The target is a CAP domain-containing protein from Sphingomonas.

Target sequence: MLARSARDWARYLARTGKFEHSPDSPWWSGPEGENLWAGTVNYYQPEAMVGLWASEKRAYKAGVFPNNSRTGRVEDVGHYTQLIWEKTGAVGCALERGRNEDFLVCRYTQAGNVLGERPI

Starting nanobody, numbered sequentially along the chain: EVQLVESGGGLVQAGGSLRLSCAASGFTYDIDRMYWYRQAPGKEREWVAAITRGGTTKYADSVKGRFTISRDNSKNTVYLQMNSLKPEDTAVYYCNVEARVPAGFNLNYWGQGTQVTVSS

Backbone model:
Amino acid sequence: MLARSARDWARYLARTGKFEHSPDSPWWSGPEGENLWAGTVNYYQPEAMVGLWASEKRAYKAGVFPNNSRTGRVEDVGHYTQLIWEKTGAVGCALERGRNEDFLVCRYTQAGNVLGERPI
Amino acid sequence: EVQLVESGGGLVQAGGSLRLSCAASGFTYDIDRMYWYRQAPGKEREWVAAITRGGTTKYADSVKGRFTISRDNSKNTVYLQMNSLKPEDTAVYYCNVEARVPAGFNLNYWGQGTQVTVSS
């Protein structure tokens, strides 16, 4: 489910070259979290892509979402907060190759990044 | 300050109607998908309906044909028109809103809930 949903969206991103969030929402498990990544085609390994999301830890501070960034900007930590979100129990990812970029899409249930809750 | 303000709940006889509203304010990012969920005592929270920013709707089978979700994007407000209400529709109804962050993650927020009680 999550991996198939992620693959469908990653294929769209690869086909179009756009960097945008999926419009789809699974209905029976709540909202899905979504992390997106794009970068030079055939250059990055999947581990490095996730590593770039994880590297946001440098700016992360414990607290109530969205107040988890030492920089004051949730944009600097929001992939990382989803990665570590304690209540999230499932993840599915897909990587698809576009003309100039590879696109990684990961989808999460229960969705993380809930305003007013702690990631952990 | 982010707020979701739910209204329109109450007590109604079976066969009656209610209209729920949920107004969202204070979001830094554009609100994309909006949802209604419900939770009856002793049961898990279940999805009821969803609407995208563009107006595409989906419904749980148990409410299809009786409930209508709609939204007013100028007011960031989602509505649930509930017709032909049954005692089984008795629950706390929650709205959830989802926002997309251009950096490639999403976030969401839950309302506090409004009680709907359908008497036989």
């Amino acid at each position: 489910m999550l991996a198939r949903s992620a693959r469908d969206w990653a294929r769209y991103l690869a086909r179009t070259g756009k960097f945008e969030h999926s419009p789809d929402s699974p209905w029976w498990s709540g909202p899905e979290g979504e992390n997106l990544w794009a970068g030079t085609v055939n250059y990055y390994q999947p581990e490095a892509m996730v590593g770039l999301w994880a590297s946001e830890k440098r700016a992360y501070k414990a607290g109530v979402f969205p107040n988890n960034s030492r920089t004051g900007r949730v944009e600097d930590v929001g992939h990382y907060t989803q990665l570590i979100w304690e209540k999230t129990g499932a993840v599915g990812c897909a990587l698809e190759r576009g003309r100039n970029e590879d696109f990684l899409v990961c989808r999460y249930t229960q969705a993380g990044n809930v305003l007013g809750e702690r990631p952990i | 300050e982010v707020q979701l303000v739910e209204s329109g709940g109450g007590l109604v006889q079976a066969g009656g109607s209610l209209r729920l509203s949920c107004a969202a304010s204070g979001f830094t990012y554009d609100i994309d998908r909006m949802y209604w969920y419900r939770q009856a005592p002793g049961k898990e929270r279940e999805w009821v309906a969803a609407i995208t920013r563009g107006g595409t709707t989906k419904y749980a089978d148990s409410v299809k044909g009786r409930f209508t979700i709609s939204r007013d994007n100028s007011k960031n407000t989602v509505y649930l028109q509930m017709n032909s209400l049954k005692p089984e529709d008795t629950a706390v109804y929650y709205c959830n809103v989802e926002a997309r962050v251009p950096a490639g993650f999403n976030l969401n927020y839950w309302g506090q809930g409004t009680q709907v009680t359908v008497s036989s």

Every structure and outcome here is a computed prediction, with no affinity measurement behind it.

## Mutant 1

The first swaps were Y59→I in CDR2 and F105→R in CDR3. Y59 had no stable contact, whereas F105 lay against the target's V74, E75, G78 and H79 and hydrogen-bonded to H21 through its backbone.

The mutant ranked far lower than the starting design, which remained the incumbent. The model could not place it reliably. A flexible, charged arginine probably fills a ring's niche poorly.

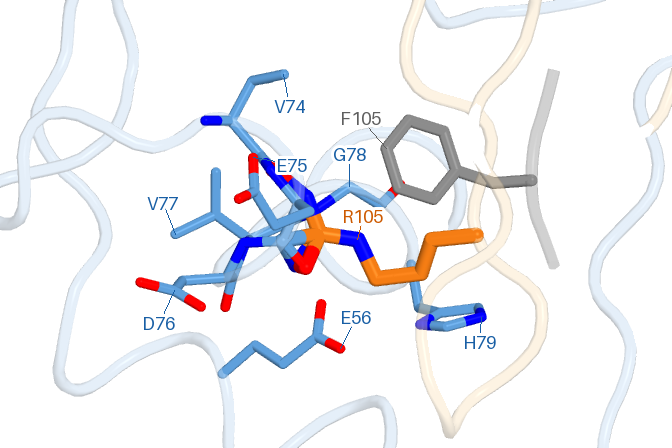
F105→R beside target V74, E75, G78 and H79, with the old side chain gray, the new one orange and target residues blue. Each close-up shows one of several predicted models, with close polar atoms joined by dashes; the text follows the consensus of the predictions, so the two can differ.

## Mutant 2

Next came R33→K in CDR1 and G104→K in CDR3. R33 hydrogen-bonded to the target backbone at S22, P23 and D24, while G104 used its own backbone to bond with L36 and H79.

This pair scored below the incumbent, and its pose was uncertain. Lysine cannot reproduce arginine's spread of hydrogen bonds, and at 104 it may have crowded a close backbone approach.

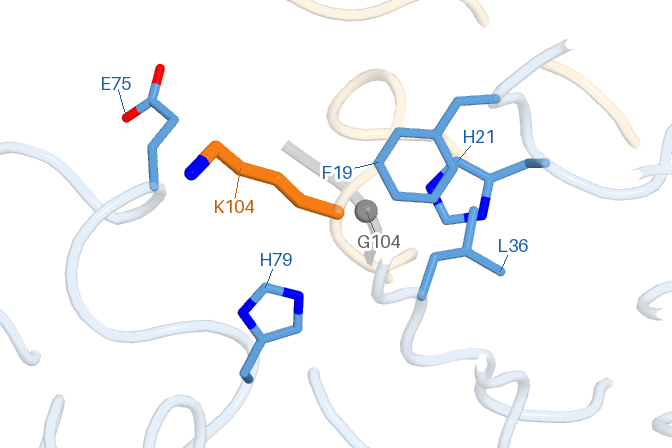
G104→K near target F19, H21, L36 and H79.

## Mutant 3

Y59→V changed a residue with no lasting contact, and A103→Y enlarged a CDR3 residue whose backbone bonded to the target's H79.

By the model, the mutant was less likely to bind. With no dependable pose to inspect, crowding by the tyrosine is only a guess.

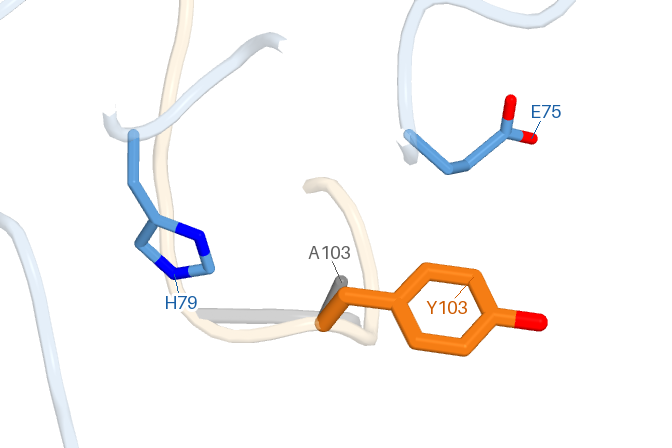
A103→Y near target E75 and H79.

## Mutant 4

Both R100→G and Y109→F fell in CDR3. R100 had rested on the target's H21, and Y109 on L115.

The mutant ranked higher and became the incumbent. G100 only grazed H21, and F109 kept the L115 contact. The binder's R33 gained contact with target W27, while Y29 lost V74. Glycine may have let the loop settle more easily, and packing on leucine needs no hydroxyl, but neither swap was tested alone.

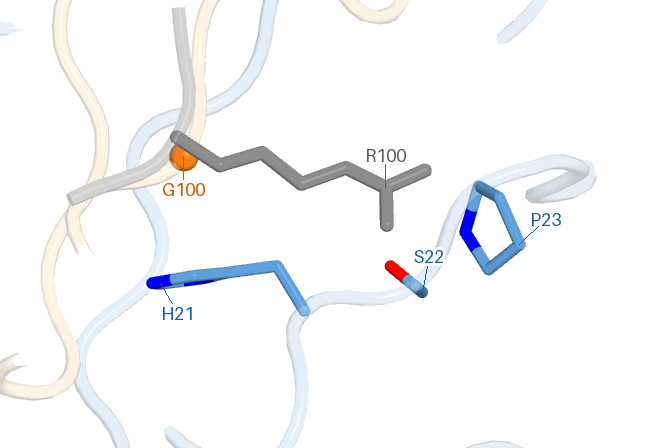
R100→G beside target H21, S22 and P23.

## Mutant 5

E98→D shortened a CDR3 residue that brushed the target's P31 and E32. G100→R put arginine back where glycine skimmed H21.

The result ranked worse than the incumbent. R100 leaned on H21 again, D98 had no consistent contact, and the binder's R33 and N106 each lost a hydrogen bond. This fits a preference for glycine at 100, although D98 could also be responsible.

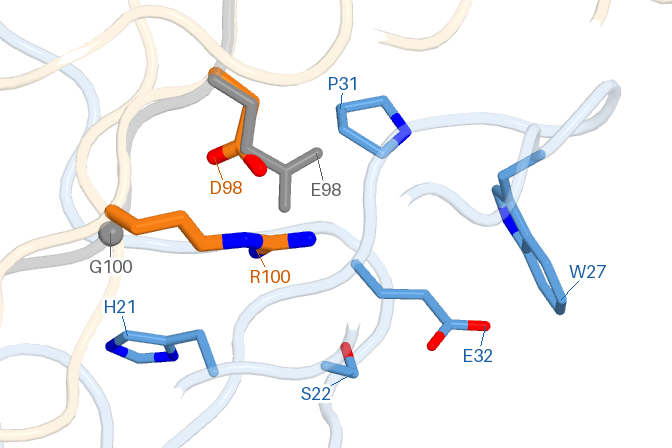
G100→R and E98→D with target H21, S22, P31 and E32.

## Mutant 6

Y29→H altered the CDR1 residue hydrogen-bonded to the target's E75, and F105→N replaced the ring lying against V74, E75, G78 and H79.

The mutant scored far below the incumbent and yielded no trustworthy pose. Small, polar asparagine probably could not cover the ring's patch, and histidine may have been too short to reach E75.

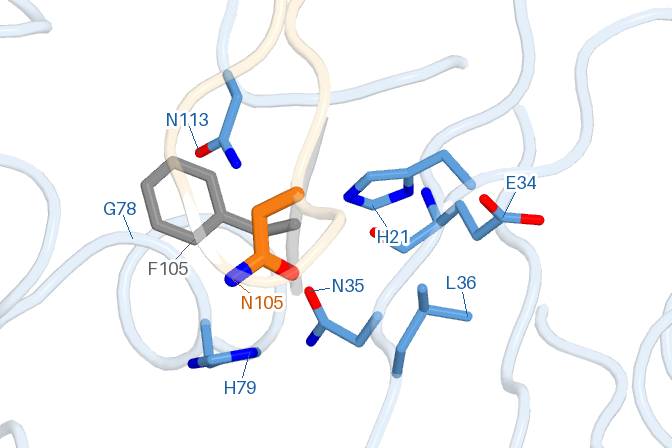
F105→N laid onto the earlier design's pose, near target H21, G78 and H79.

## Mutant 7

G100→F added a ring where there was only a glancing contact with target H21. F105→Y added a hydroxyl to the ring seated by G78 and H79.

This combination ranked lower. F100 packed against H21. Y105 hydrogen-bonded to the backbone of V74 and E75, but gave up its packing on V74 and its backbone bond to H21. The hydroxyl may have shifted the ring, or bulk at 100 may have strained the loop.

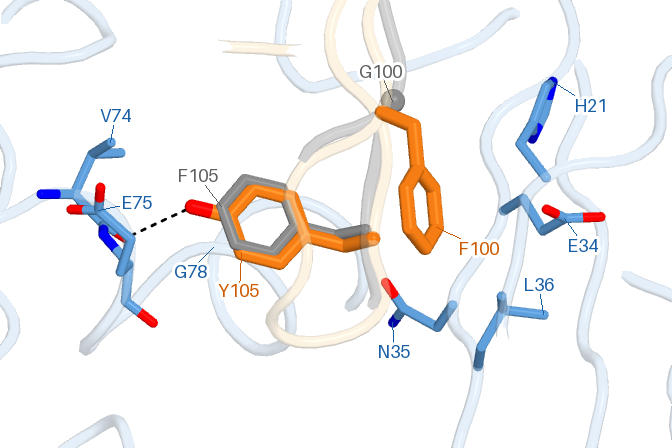
F105→Y and G100→F among target H21, V74, E75 and G78.

## Mutant 8

The swaps were A103→W and N106→R, both in CDR3. A103 touched the target's E75 and bonded to H79. N106 lay over G33 and E34, with hydrogen bonds to E32, E34 and N113.

The model judged the mutant less likely to bind. W103 kept alanine's contacts. R106 formed a salt bridge with E34 but came near the target's positive R107, and the binder's L107 lost contact with N113 and L115. Repulsion and displaced neighbours may have outweighed the salt bridge.

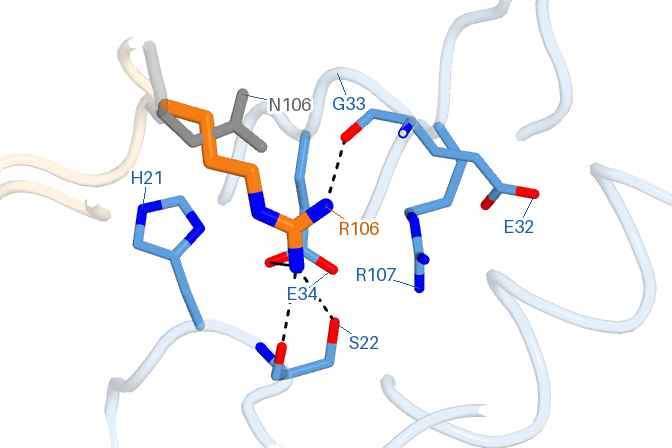
N106→R near target S22, E32, E34 and R107.

## Mutant 9

T52→I in CDR2 accompanied E98→Y. The old residues made only faint contacts, T52 with the target's P23 and D24, and E98 with P31 and E32.

The mutant scored below the incumbent. I52 packed against P23 and D24, and Y98 against P31 and A111. However, the binder's R33 traded its bonds to S22 and P23 for one to E32, and F27 left L115. The added bulk may have disturbed CDR1.

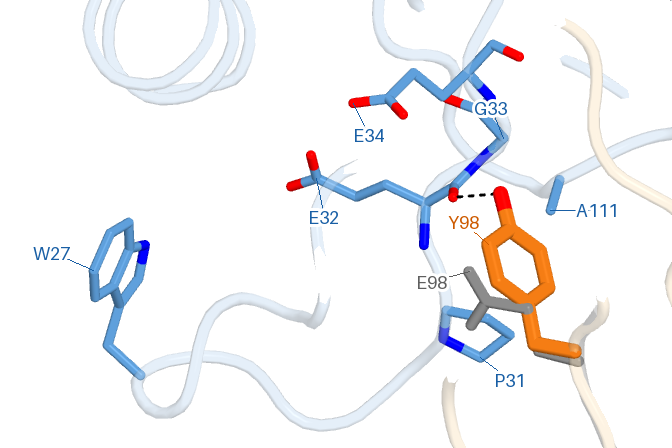
E98→Y near target P31, E32 and A111.

## Mutant 10

N96→F and N108→F replaced two CDR3 asparagines. N96 scarcely reached the target's P31. N108 hydrogen-bonded to the backbone of G112 and paired its own backbone with N113 and L115.

This mutant ranked far higher and took over as the incumbent. F96 settled on P31, while F108 spread across P31, E32, G33, A111 and V114 and kept the backbone pairing. The binder's Y35 and K58 also engaged target W28, though F27, R33 and Y37 each lost a contact. Together, the rings probably buried a largely nonpolar patch that the asparagines had covered poorly.

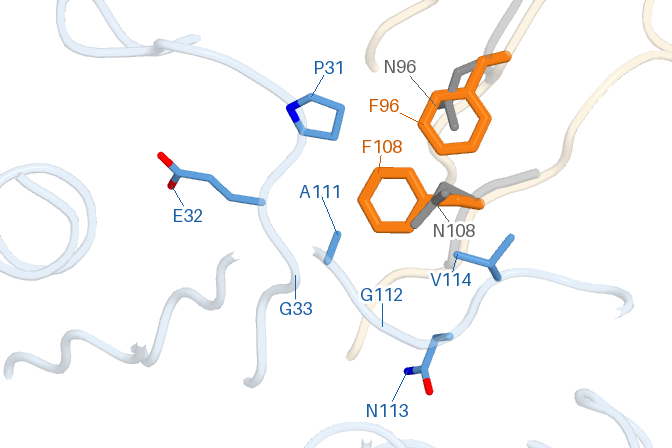
N108→F and N96→F by target P31, G33, A111 and V114.

## Mutant 11

T52→S and K58→Y both lay in CDR2. T52 touched the target's D24, and K58 rested on W28 and bonded to its backbone.

The mutant ranked about level with the incumbent, which was retained. S52 added a hydrogen bond to D24, and Y58 stayed on W28 but bonded to the S25 backbone instead. This part of the interface seemed to accept alternative arrangements.

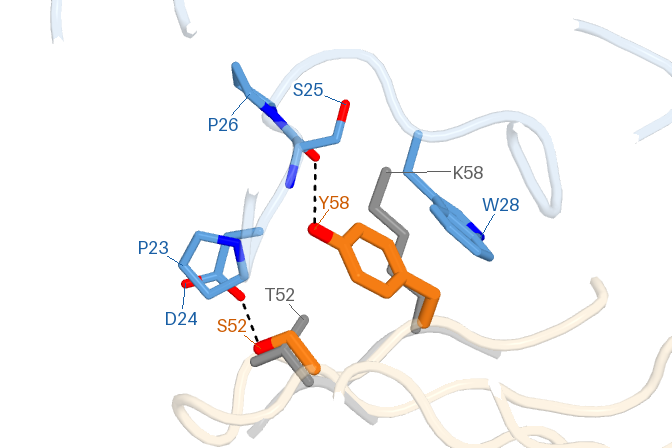
K58→Y and T52→S with target D24, S25 and W28.

## Mutant 12

G104→W was paired with N106→R. G104 made backbone bonds to the target's L36 and H79, and N106 bonded to E32, E34 and N113.

By the model, this mutant was far less likely to bind. W104 kept its backbone bonds and touched F19, E20, H21 and L36. R106 again bridged to E34 while approaching the target's R107. The binder's Y35 and A50 lost W28, suggesting that the larger side chains shifted the nanobody's seating.

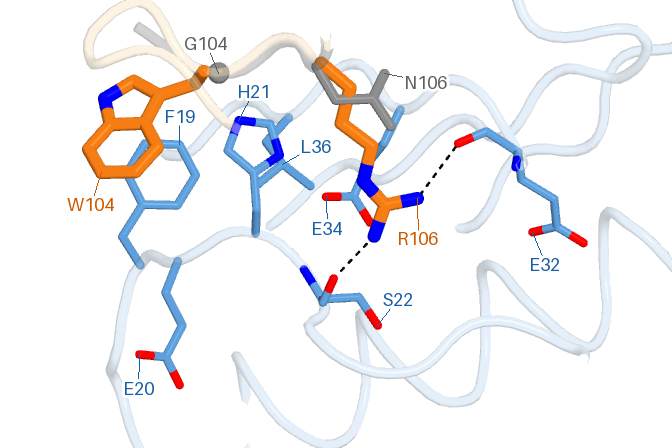
N106→R and G104→W among target F19, H21, E34 and L36.

## Mutant 13

Here the swaps were F105→L and L107→H. F105 covered the target's V74, E75, G78 and H79, and L107 nestled against F65, N113 and L115.

The pair ranked far worse. L105 retained only G78 and H79, while H107 exchanged L115 for V74. The binder's Y29 and V101 also lost hydrogen bonds. Hydrophobicity alone may not suffice at 105, and histidine probably suited leucine's greasy site poorly.

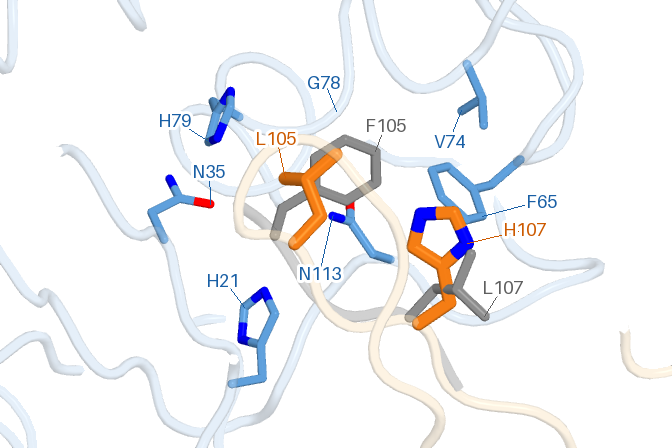
F105→L and L107→H near target F65, V74, G78 and H79.

## Mutant 14

N106→I changed the residue bonded to the target's E32 and E34, and F108→L changed the ring spanning P31, E32, G33, A111 and V114.

The mutant scored far below the incumbent. I106 touched H21 and E34 but lost the hydrogen bonds to E32 and E34. L108 held its backbone pairing yet packed only against A111 and V114. Lost polar bonds and thinner coverage probably both mattered.

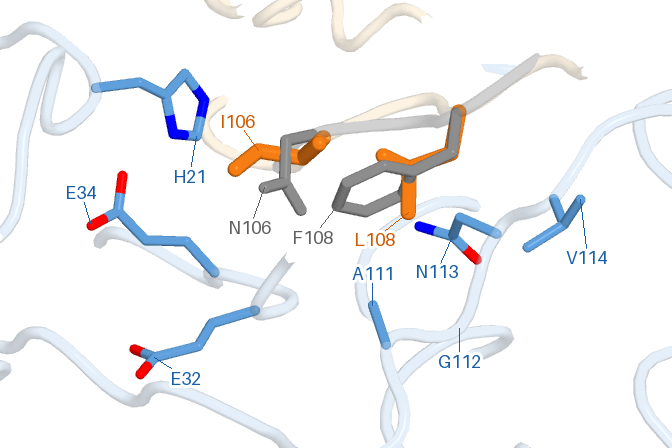
F108→L and N106→I with target E32, E34, A111 and V114.

## Mutant 15

Y29→K replaced the partner of the target's E75, and L107→N replaced the side chain tucked against F65, N113 and L115.

This mutant ranked far lower. K29 found no lasting partner despite the nearby glutamate, and N107 touched only F65. Opposite charges did not guarantee a salt bridge, and asparagine probably left the nonpolar site underfilled.

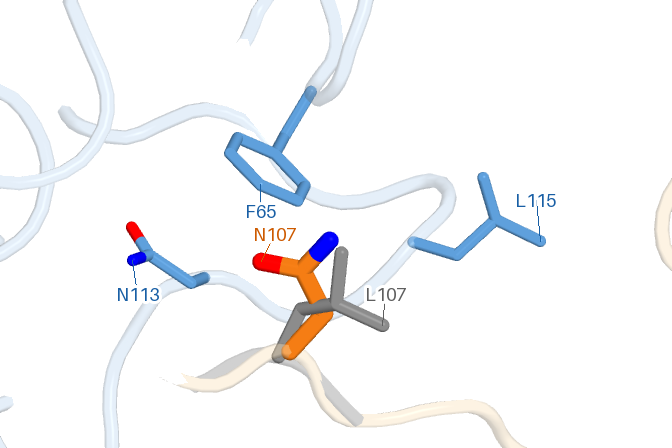
L107→N beside target F65, N113 and L115.

## Mutant 16

G104→D and L107→K introduced charges into CDR3. The glycine had bonded to the target's L36 and H79, and the leucine had packed against F65, N113 and L115.

The model found the mutant far less likely to bind and gave it no reliable pose. Burying a charge means stripping away its water, which may have been costly at either site.

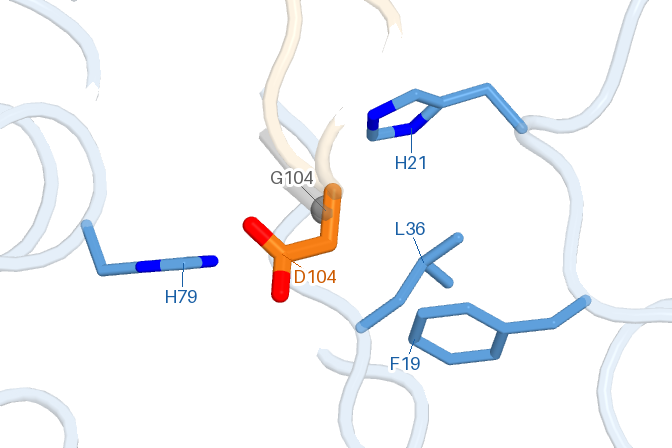
G104→D near target F19, H21, L36 and H79.

## Mutant 17

Y35→L changed a CDR1 ring resting on the target's W28 and P31. F108→N restored the original residue in place of the ring stretching from P31 to V114.

The mutant scored far below the incumbent. L35 made no persistent contact. N108 regained its bond to G112 but packed only on V114, and the binder's L107 lost N113 and L115. One recovered hydrogen bond apparently could not replace two rings' packing.

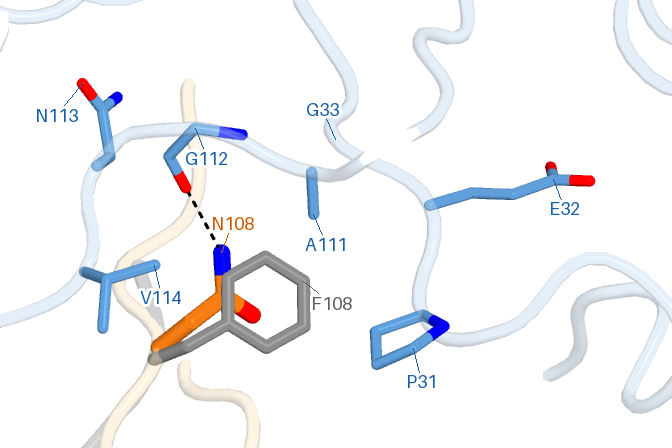
F108→N near target P31, A111, G112 and V114.

## What the predictions favor

The best design was mutant 10, carrying N96→F, R100→G, N108→F and Y109→F. It ranked far higher than the start, with a confidently predicted interface.

Final sequence: EVQLVESGGGLVQAGGSLRLSCAASGFTYDIDRMYWYRQAPGKEREWVAAITRGGTTKYADSVKGRFTISRDNSKNTVYLQMNSLKPEDTAVYYCFVEAGVPAGFNLFFWGQGTQVTVSS

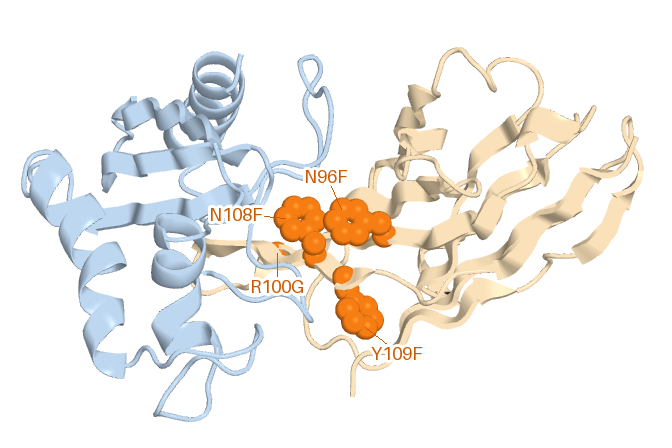
The final complex, with the target pale blue, the binder pale orange and side chains that differ from the start as orange spheres.

The predictions favor a CDR3 that lays its backbone along the target, bonding to H21, E34, L36, H79, N113 and L115. Binder positions 103 and 104 did best as alanine and glycine. Position 105 favored phenylalanine against target V74, E75, G78 and H79, and 106 favored neutral asparagine bonding to E32 and E34. Leucine suited 107, beside target F65 and L115. Phenylalanines at 96 and 108 covered the patch around target P31, with binder Y35 alongside and Y29 bonded to target E75.

Glycine at 100 and phenylalanine at 109 were favored together, while 52 and 58 tolerated change. The predictions argue against bulk or charge at 104, polar residues at 107, losing the rings at 105 or 108, and arginine at 106 near the target's R107. Because swaps came in pairs, these preferences are inferences, but additional contacts often failed to help when existing ones were disturbed.